Interviewer: How does a binder grip a site that offers a strand's polar backbone beside the largely nonpolar patch on a helix? The target is a UPF0033 domain-containing protein from Microbulbifer: MTNSSGPATADIPAAGLRADVTVDARRLPCPQPLLLMRRALRQQAAGTVVEVLATDSGSWRDFHSFAQLSGTQLLRAEQRQDHYCYWLRASE

The starting nanobody, numbered sequentially, is: QLQLVESGGGLVQAGGSMRLSCAASRNVINYEIGWHRQAPGKQRELVAKITAGSIKYADSVKGRFTISRDNTKNTVYLQMNSLKVEDTAVYYCAAYNWEINIIYWGQGTQVTVSS

Backbone model:
Amino acid sequence: MTNSSGPATADIPAAGLRADVTVDARRLPCPQPLLLMRRALRQQAAGTVVEVLATDSGSWRDFHSFAQLSGTQLLRAEQRQDHYCYWLRASE
Amino acid sequence: QLQLVESGGGLVQAGGSMRLSCAASRNVINYEIGWHRQAPGKQRELVAKITAGSIKYADSVKGRFTISRDNTKNTVYLQMNSLKVEDTAVYYCAAYNWEINIIYWGQGTQVTVSS
């Protein structure tokens, strides 16, 4: 059973992982979180850390598959009490 | 794409005042601009936000903090009066672009209120 006693709260990532940009894709159905993330990444300088917030559980597979297929660095993925949080690094 | 730079933080005694500035790299008149803060061990929380048509404050700062903007300088301000030790936090400027659901964050500025 997932509970709120985990390391990070819904709004703040765990210590050490700072985001430069947040994409708020909560309450959007798949594939919208992935599409918004891809748009955001294309607009960022290399090395920029993009945080994505999503609630649709399908985002988990979408983000992991995208990172694997595209080579985009997925720095961390977390399942929190009421959403998912993903951190990606923009590539050159 | 949009950079935000906070300034104006520092050490202040309780009851004192301080003004924070958030300089944007381009015009932000059509963005929702806000100040958020994060105290040690706590979640980041909204302090104040401003759009073209409205201003909103967290209940904990109403009557003490005032948000304003100067569009000729692409700068948003947070005037903080009657500061309390509980106001101690890193203050972040954020700009929300609702058309693409992106929040741009500044690096933060430390505000420390001593008793």

Designer: Every structure and binding change here is computed, not measured. Binder Asn101 and Ile103 in the CDR3 loop, and framework Trp105, pair backbones with target Asp24, Thr22 and Asp20, respectively. Between them, binder Ile102 rests against the target's helical Ala40, and Tyr104 against its Val21.

Interviewer: Binder Ile100 grazes target Leu36, Arg39 and Gln43. Does p.Ile100Leu enhance binding?

Designer: No, predicted binding is essentially unaltered, so the start remains the working design. The pose shifts and leucine brushes only Leu36 and Arg39, apparently offering nothing over its isomer.

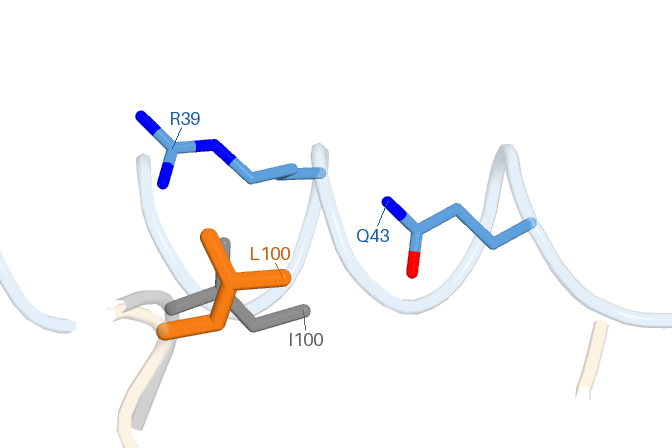
The p.Ile100Leu substitution, old side chain gray and new orange, with target Arg39 and Gln43 in blue. Each close-up shows one of several predicted models, with close polar atoms joined by dashes; the description keeps to bonds found in a majority of the models.

Interviewer: Does p.Asn101Leu/p.Ile102Tyr/p.Tyr104Met hold on more tightly? The old residues touch target Asp24, Leu36, Ala40 and Val21.

Designer: Seemingly not; its predicted grip loosens greatly. No reliable pose emerges, so no single substitution can be blamed.

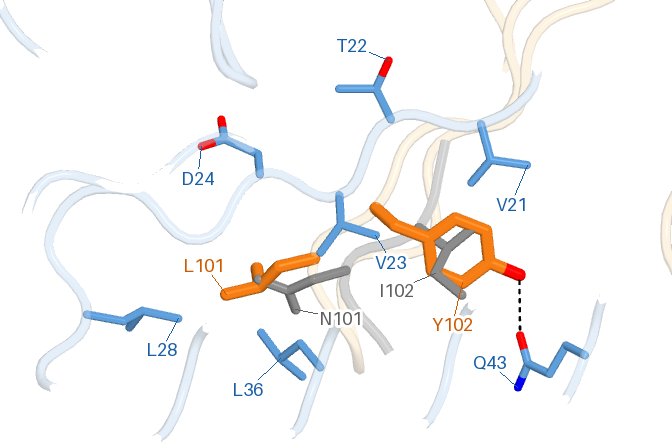
Substitutions p.Asn101Leu/p.Ile102Tyr with target Val21, Asp24 and Leu36.

Interviewer: Tell me whether p.Asn101Ser/p.Ile102Gln/p.Tyr104Met, replacing the same residues, affects binding.

Designer: It seems to: modelled binding weakens sharply. The placement is uncertain, though polar glutamine may suit the surface around target Ala40 poorly.

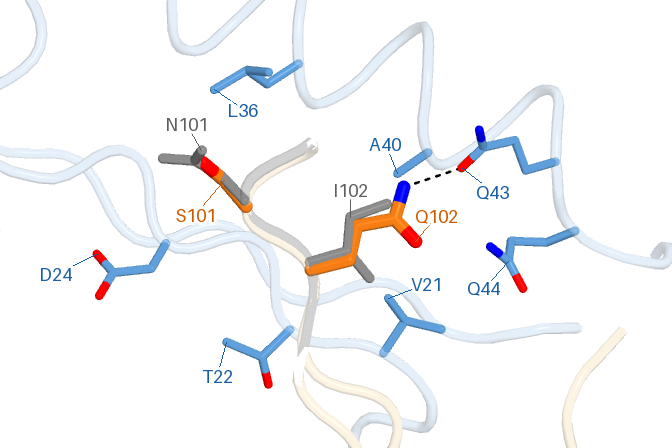
Substitutions p.Asn101Ser/p.Ile102Gln with target Asp24, Leu36 and Ala40.

Interviewer: Is binding enhanced by p.Ile33Val/p.Asn101Leu/p.Ile102Leu? Binder Ile33 has no steady contact, while the others meet target Asp24, Leu36 and Ala40.

Designer: No, it is predicted to diminish. There is no dependable pose to explain why, but making this stretch more hydrophobic is evidently not enough.

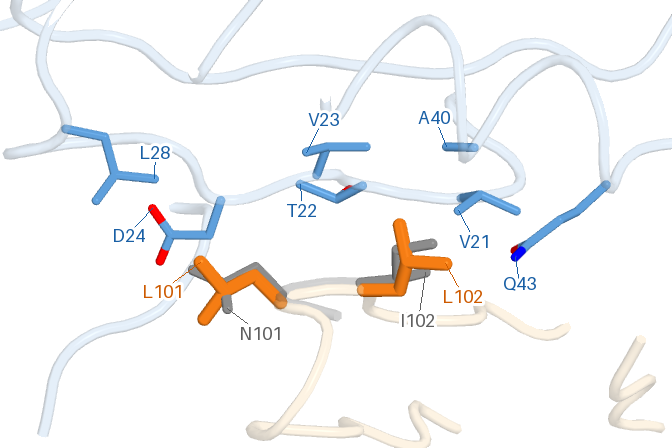
Substitutions p.Asn101Leu/p.Ile102Leu with target Val21, Asp24 and Ala40.

Interviewer: Binder Asn101 makes two hydrogen bonds to target Asp24's backbone and leans on Leu36. Does p.Asn101Met alone tighten the hold?

Designer: Seemingly not; the computed grip loosens, and the pose becomes uncertain. Methionine lacks asparagine's side-chain amide, which may help secure the strand pairing in this design.

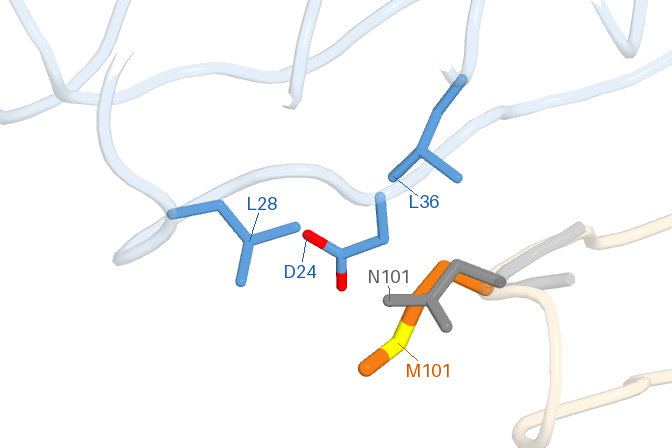
Substitution p.Asn101Met with target Asp24, Leu28 and Leu36.

Interviewer: Does p.Tyr31Leu/p.Gly53Thr/p.Asn101Gly/p.Ile103Tyr affect binding? The first two positions lack steady contacts; the others pair with target Asp24 and Thr22.

Designer: It seems to: predicted binding weakens, with no trustworthy pose. Glycine could make the pairing strand too flexible, though four simultaneous changes obscure the cause.

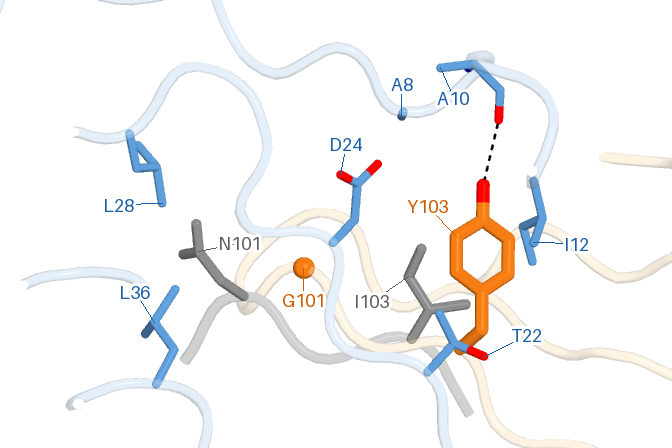
Substitutions p.Asn101Gly/p.Ile103Tyr with target Ile12, Thr22 and Asp24.

Interviewer: Binder Ile103 both pairs with and lies against target Thr22. Is binding enhanced by p.Ile103Gln?

Designer: No, it is greatly diminished in the prediction, and the binder finds no convincing position. Glutamine has the same backbone groups, so the loss probably reflects the side chain's poorer nonpolar packing or weaker preference for strands.

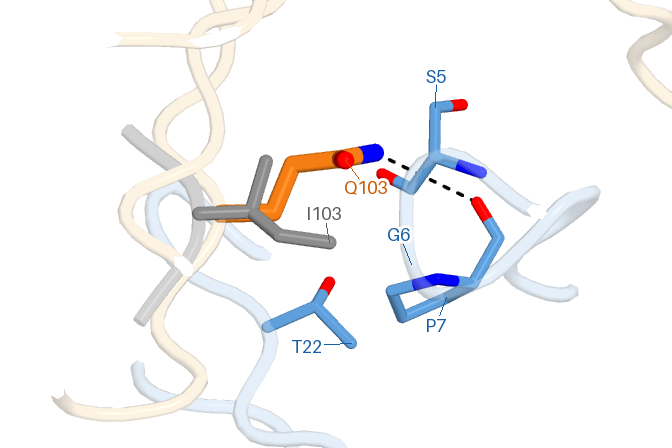
Substitution p.Ile103Gln with target Pro7 and Thr22.

Interviewer: Does p.Ile100Glu/p.Asn101Lys/p.Ile103Arg grip more tightly? These positions meet the target's helix, Asp24 and Thr22.

Designer: Seemingly not; its modelled grip loosens. No pose is reliable, but partly burying three charges may cost more in lost hydration than it returns.

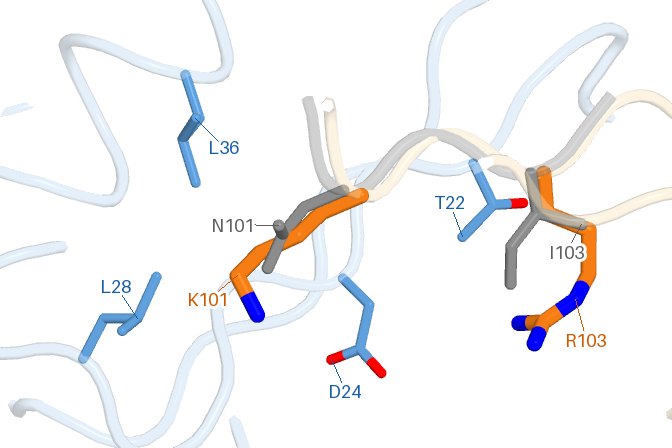
Substitutions p.Asn101Lys/p.Ile103Arg with target Thr22, Asp24 and Leu36.

Interviewer: Tell me whether p.Lys56Glu/p.Ile100Phe/p.Ile102Val/p.Ile103Tyr affects binding. Binder Lys56 has no steady partner; the isoleucines touch the target's helix and Thr22.

Designer: It seems to: predicted binding improves, and this becomes the working design. Binder Phe100 packs against target Arg39, Val102 brushes target Val21, Thr22 and Val23, and Tyr103 keeps the backbone bond. Glu56 makes no steady contact. An aromatic ring may fit arginine's broad side chain well, but no substitution can take sole credit.

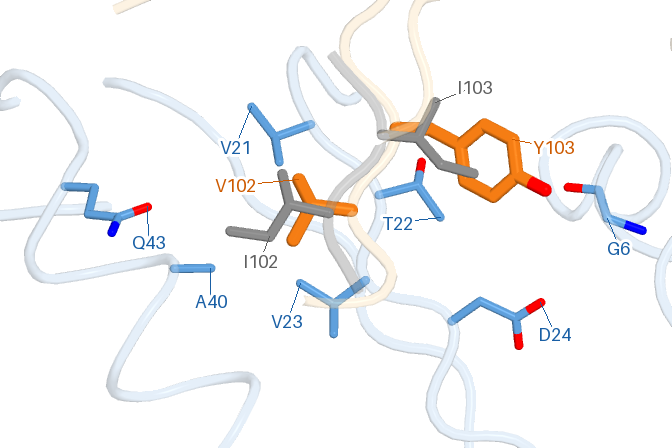
Substitutions p.Ile102Val/p.Ile103Tyr with target Val21, Thr22, Val23 and Ala40.

Interviewer: Binder Asn101 still bonds twice to target Asp24, but no longer leans on Leu36. Does p.Asn101Leu enhance binding?

Designer: Yes, predicted binding is enhanced, and leucine joins the working design. Only the backbone-to-backbone bond remains, so the contacts don't explain the gain. Earlier mutants containing this leucine fared worse, suggesting that its value depends on its neighbours.

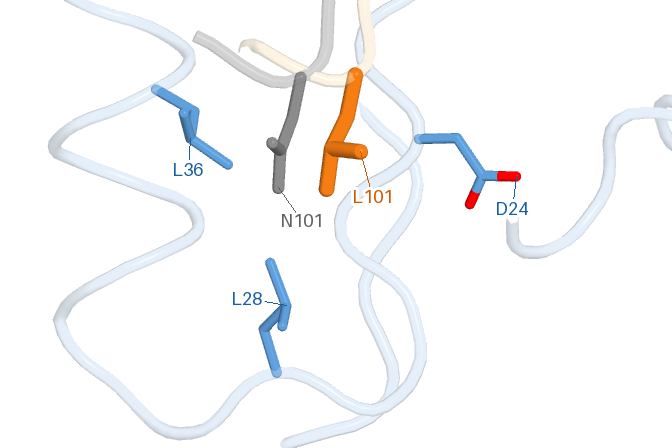
Substitution p.Asn101Leu with target Asp24, Leu28 and Leu36.

Interviewer: Does p.Val28Ile/p.Glu56Asp/p.Phe100Tyr/p.Val102Leu hold more tightly? Binder Val28 lacks steady contacts, Glu56 now grazes target Asn3 and Ser5, Phe100 meets target Arg39, and Val102 skims the strand.

Designer: Seemingly not; the computed grip loosens greatly. Positions 28 and 56 have no steady partners, Tyr100 still meets Arg39, and Leu102 presses against target Val21 and Val23. The pose shifts, perhaps because leucine needs more room than valine.

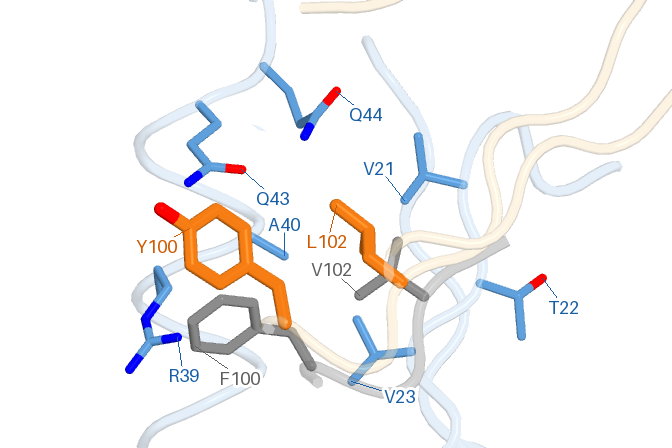
Substitutions p.Phe100Tyr/p.Val102Leu with target Val21, Val23 and Arg39, the old binder laid onto the new pose.

Interviewer: Does p.Glu32Gln/p.Lys49Tyr/p.Tyr96Glu affect binding? Binder Lys49 hydrogen-bonds to target Ser5, Glu32 grazes target Ser5 and Thr9, and Tyr96 brushes target Pro7.

Designer: It seems to: predicted binding weakens severely, leaving no credible pose. These residues may hold the target's N-terminal stretch or support the binder's own loop.

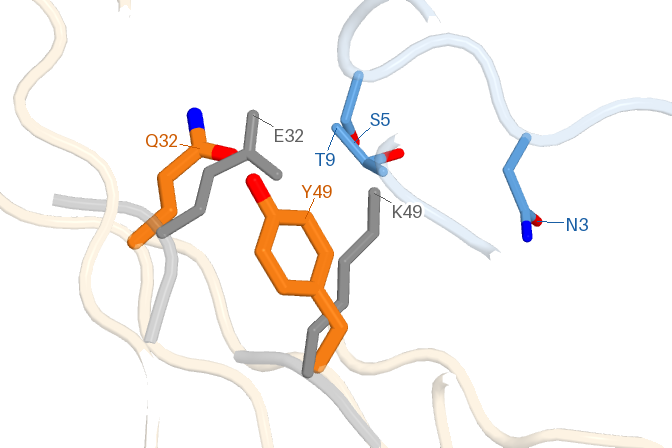
Substitutions p.Glu32Gln/p.Lys49Tyr with target Asn3, Ser5 and Thr9, the mutant laid onto the earlier pose.

Interviewer: Binder Glu99 has no steady target contact. Is binding enhanced by p.Glu99Pro?

Designer: No, modelled binding is greatly diminished. Proline makes no steady contact either, but its ring restricts the backbone and may distort the approach to the pairing strand.

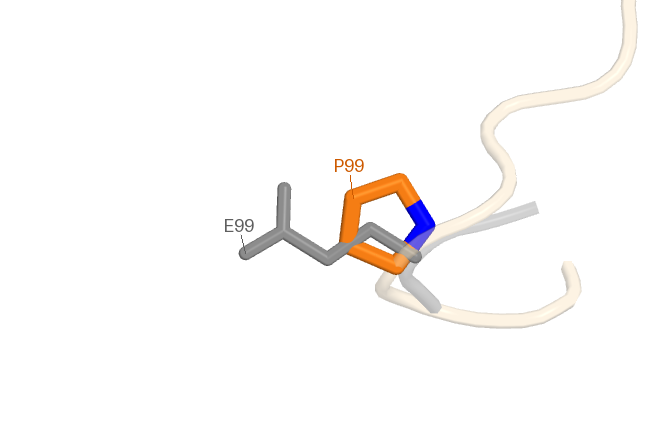
Substitution p.Glu99Pro, with no target residue near enough to draw.

Interviewer: Does p.Phe100Gln/p.Leu101Gln/p.Tyr103His tighten the hold? The old residues meet target Arg39, Asp24 and Thr22. Binder Tyr103 now also touches target Ile12 and bonds to the backbone of Ala8 and Thr9.

Designer: Seemingly not; the predicted grip is far looser, with no settled pose. Losing so much hydrophobic surface, along with tyrosine's hydroxyl, is a plausible cause.

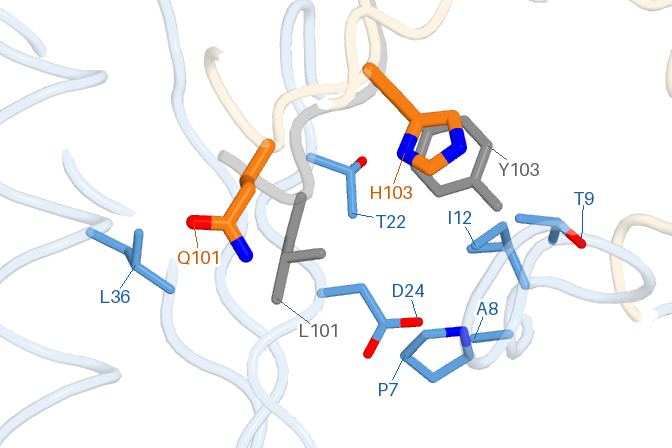
Substitutions p.Leu101Gln/p.Tyr103His with target Ile12, Thr22 and Asp24, the mutant laid onto the earlier pose.

Interviewer: Tell me whether p.Glu56Asp alone matters, given the glutamate's light touch on target Asn3 and Ser5.

Designer: It doesn't appear to: computed binding stays similar, and the working design is unchanged. The shorter aspartate loses those contacts, suggesting they contribute little.

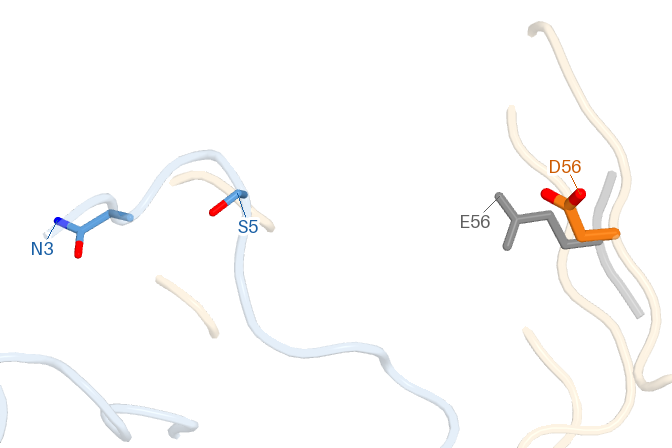
Substitution p.Glu56Asp with target Asn3 and Ser5.

Interviewer: Is binding enhanced by p.Gly53Thr/p.Glu56Asp/p.Trp98Lys? Besides that same glutamate, it replaces two residues without steady contacts.

Designer: Yes, it is predicted to be enhanced, and all three enter the working design. None steadily touches the target, but binder Gln1 now rests against target Gln43. Since aspartate alone is neutral, Thr53 or Lys98 may help indirectly, perhaps through loop shape.

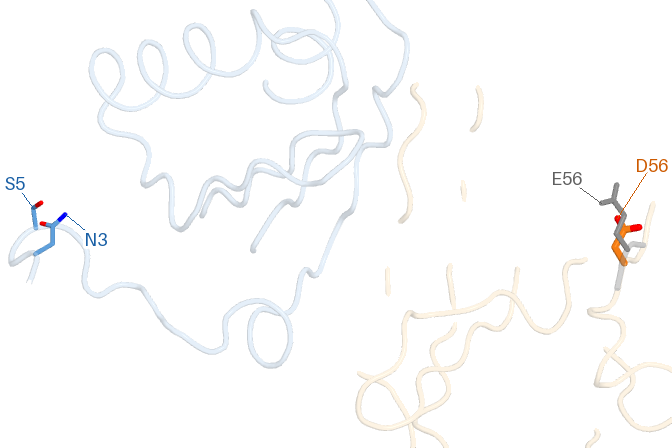
Substitution p.Glu56Asp in the triple mutant, with target Asn3 and Ser5.

Interviewer: Does p.Phe100Glu/p.Leu101Asn/p.Val102Leu/p.Tyr104Leu hold more tightly? Binder Phe100, Leu101 and Tyr104 meet target Arg39, Asp24 and Val21, while Val102 skims the target's strand and Ala40.

Designer: Seemingly not; its modelled grip loosens greatly. Asn101 regains its original contacts and both new leucines touch Val21, but Glu100 only grazes target Arg39 and Gln43, the pose shifts, and Gln1 loses its contact. An opposite charge may be a poor replacement for the ring, and Leu102 may again crowd the strand.

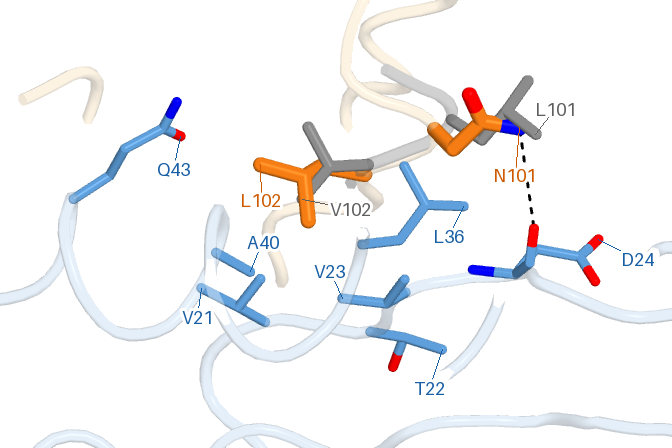
Substitutions p.Leu101Asn/p.Val102Leu with target Val21, Val23, Asp24 and Leu36.

Interviewer: Does p.Phe100His/p.Val102Ala/p.Tyr103Leu affect binding? The old residues respectively rest on target Arg39, skim the strand and Ala40, and lie paired against Thr22.

Designer: It seems to: predicted binding weakens sharply. His100 still meets Arg39, but Ala102 no longer reaches Ala40, and Leu103 keeps only the backbone bond. Binder Trp105 also loses target Val21. Thinner packing probably outweighs binder Gln1's new contacts with target Ala45.

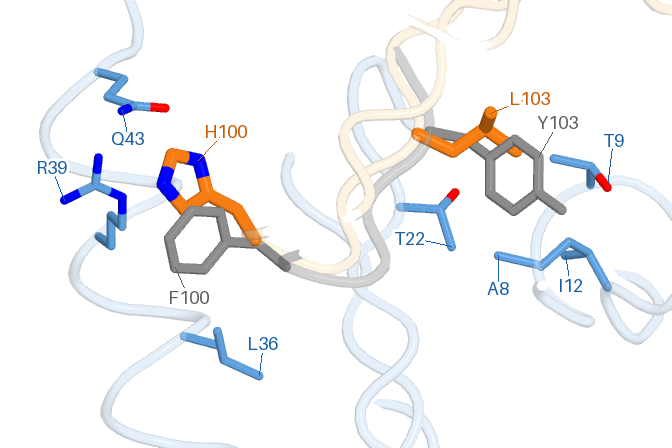
Substitutions p.Phe100His/p.Tyr103Leu with target Thr22 and Arg39, the old binder laid onto the new pose.

Interviewer: Which design comes out best overall?

Designer: The one carrying p.Gly53Thr/p.Lys56Asp/p.Trp98Lys/p.Ile100Phe/p.Asn101Leu/p.Ile102Val/p.Ile103Tyr. It is predicted to bind far better than the start, with a confidently modelled interface. Its sequence is: QLQLVESGGGLVQAGGSMRLSCAASRNVINYEIGWHRQAPGKQRELVAKITATSIDYADSVKGRFTISRDNTKNTVYLQMNSLKVEDTAVYYCAAYNKEFLVYYWGQGTQVTVSS

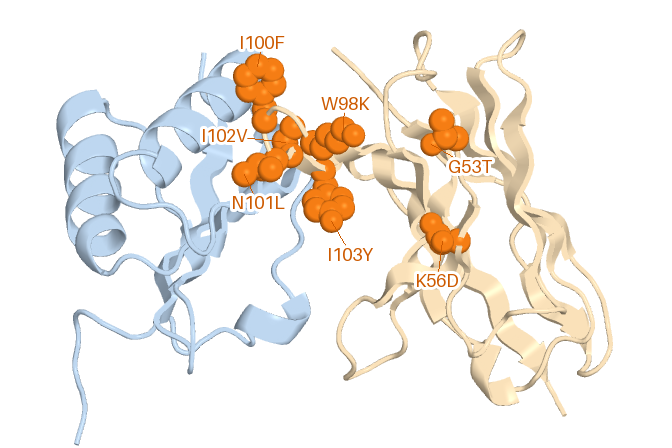
The final complex, target pale blue and binder pale orange, with side chains that differ from the start as orange spheres.

Interviewer: What does this target want from a binder?

Designer: The predictions favor a strand that pairs binder positions 101, 103 and 105 with the backbone of target Asp24, Thr22 and Asp20. Aromatic side chains supply much of the packing: binder Phe100 on target Arg39, Tyr103 on Thr22, Tyr104 on Val21, and Trp105 across Asp20 to Thr22. At the edges, binder Gln1 meets target Gln43, and the backbone of binder Gly106 bonds to target Arg18.

In the binder, they favor compact valine at 102, and leucine at 101 once its neighbours suit it. They disfavor proline at 99 and glutamine at 103. Less certainly, because the evidence comes from combined substitutions, they also disfavor resizing Val102, loading positions 100 to 103 with polar or charged side chains, and replacing Glu32, Lys49 and Tyr96 together.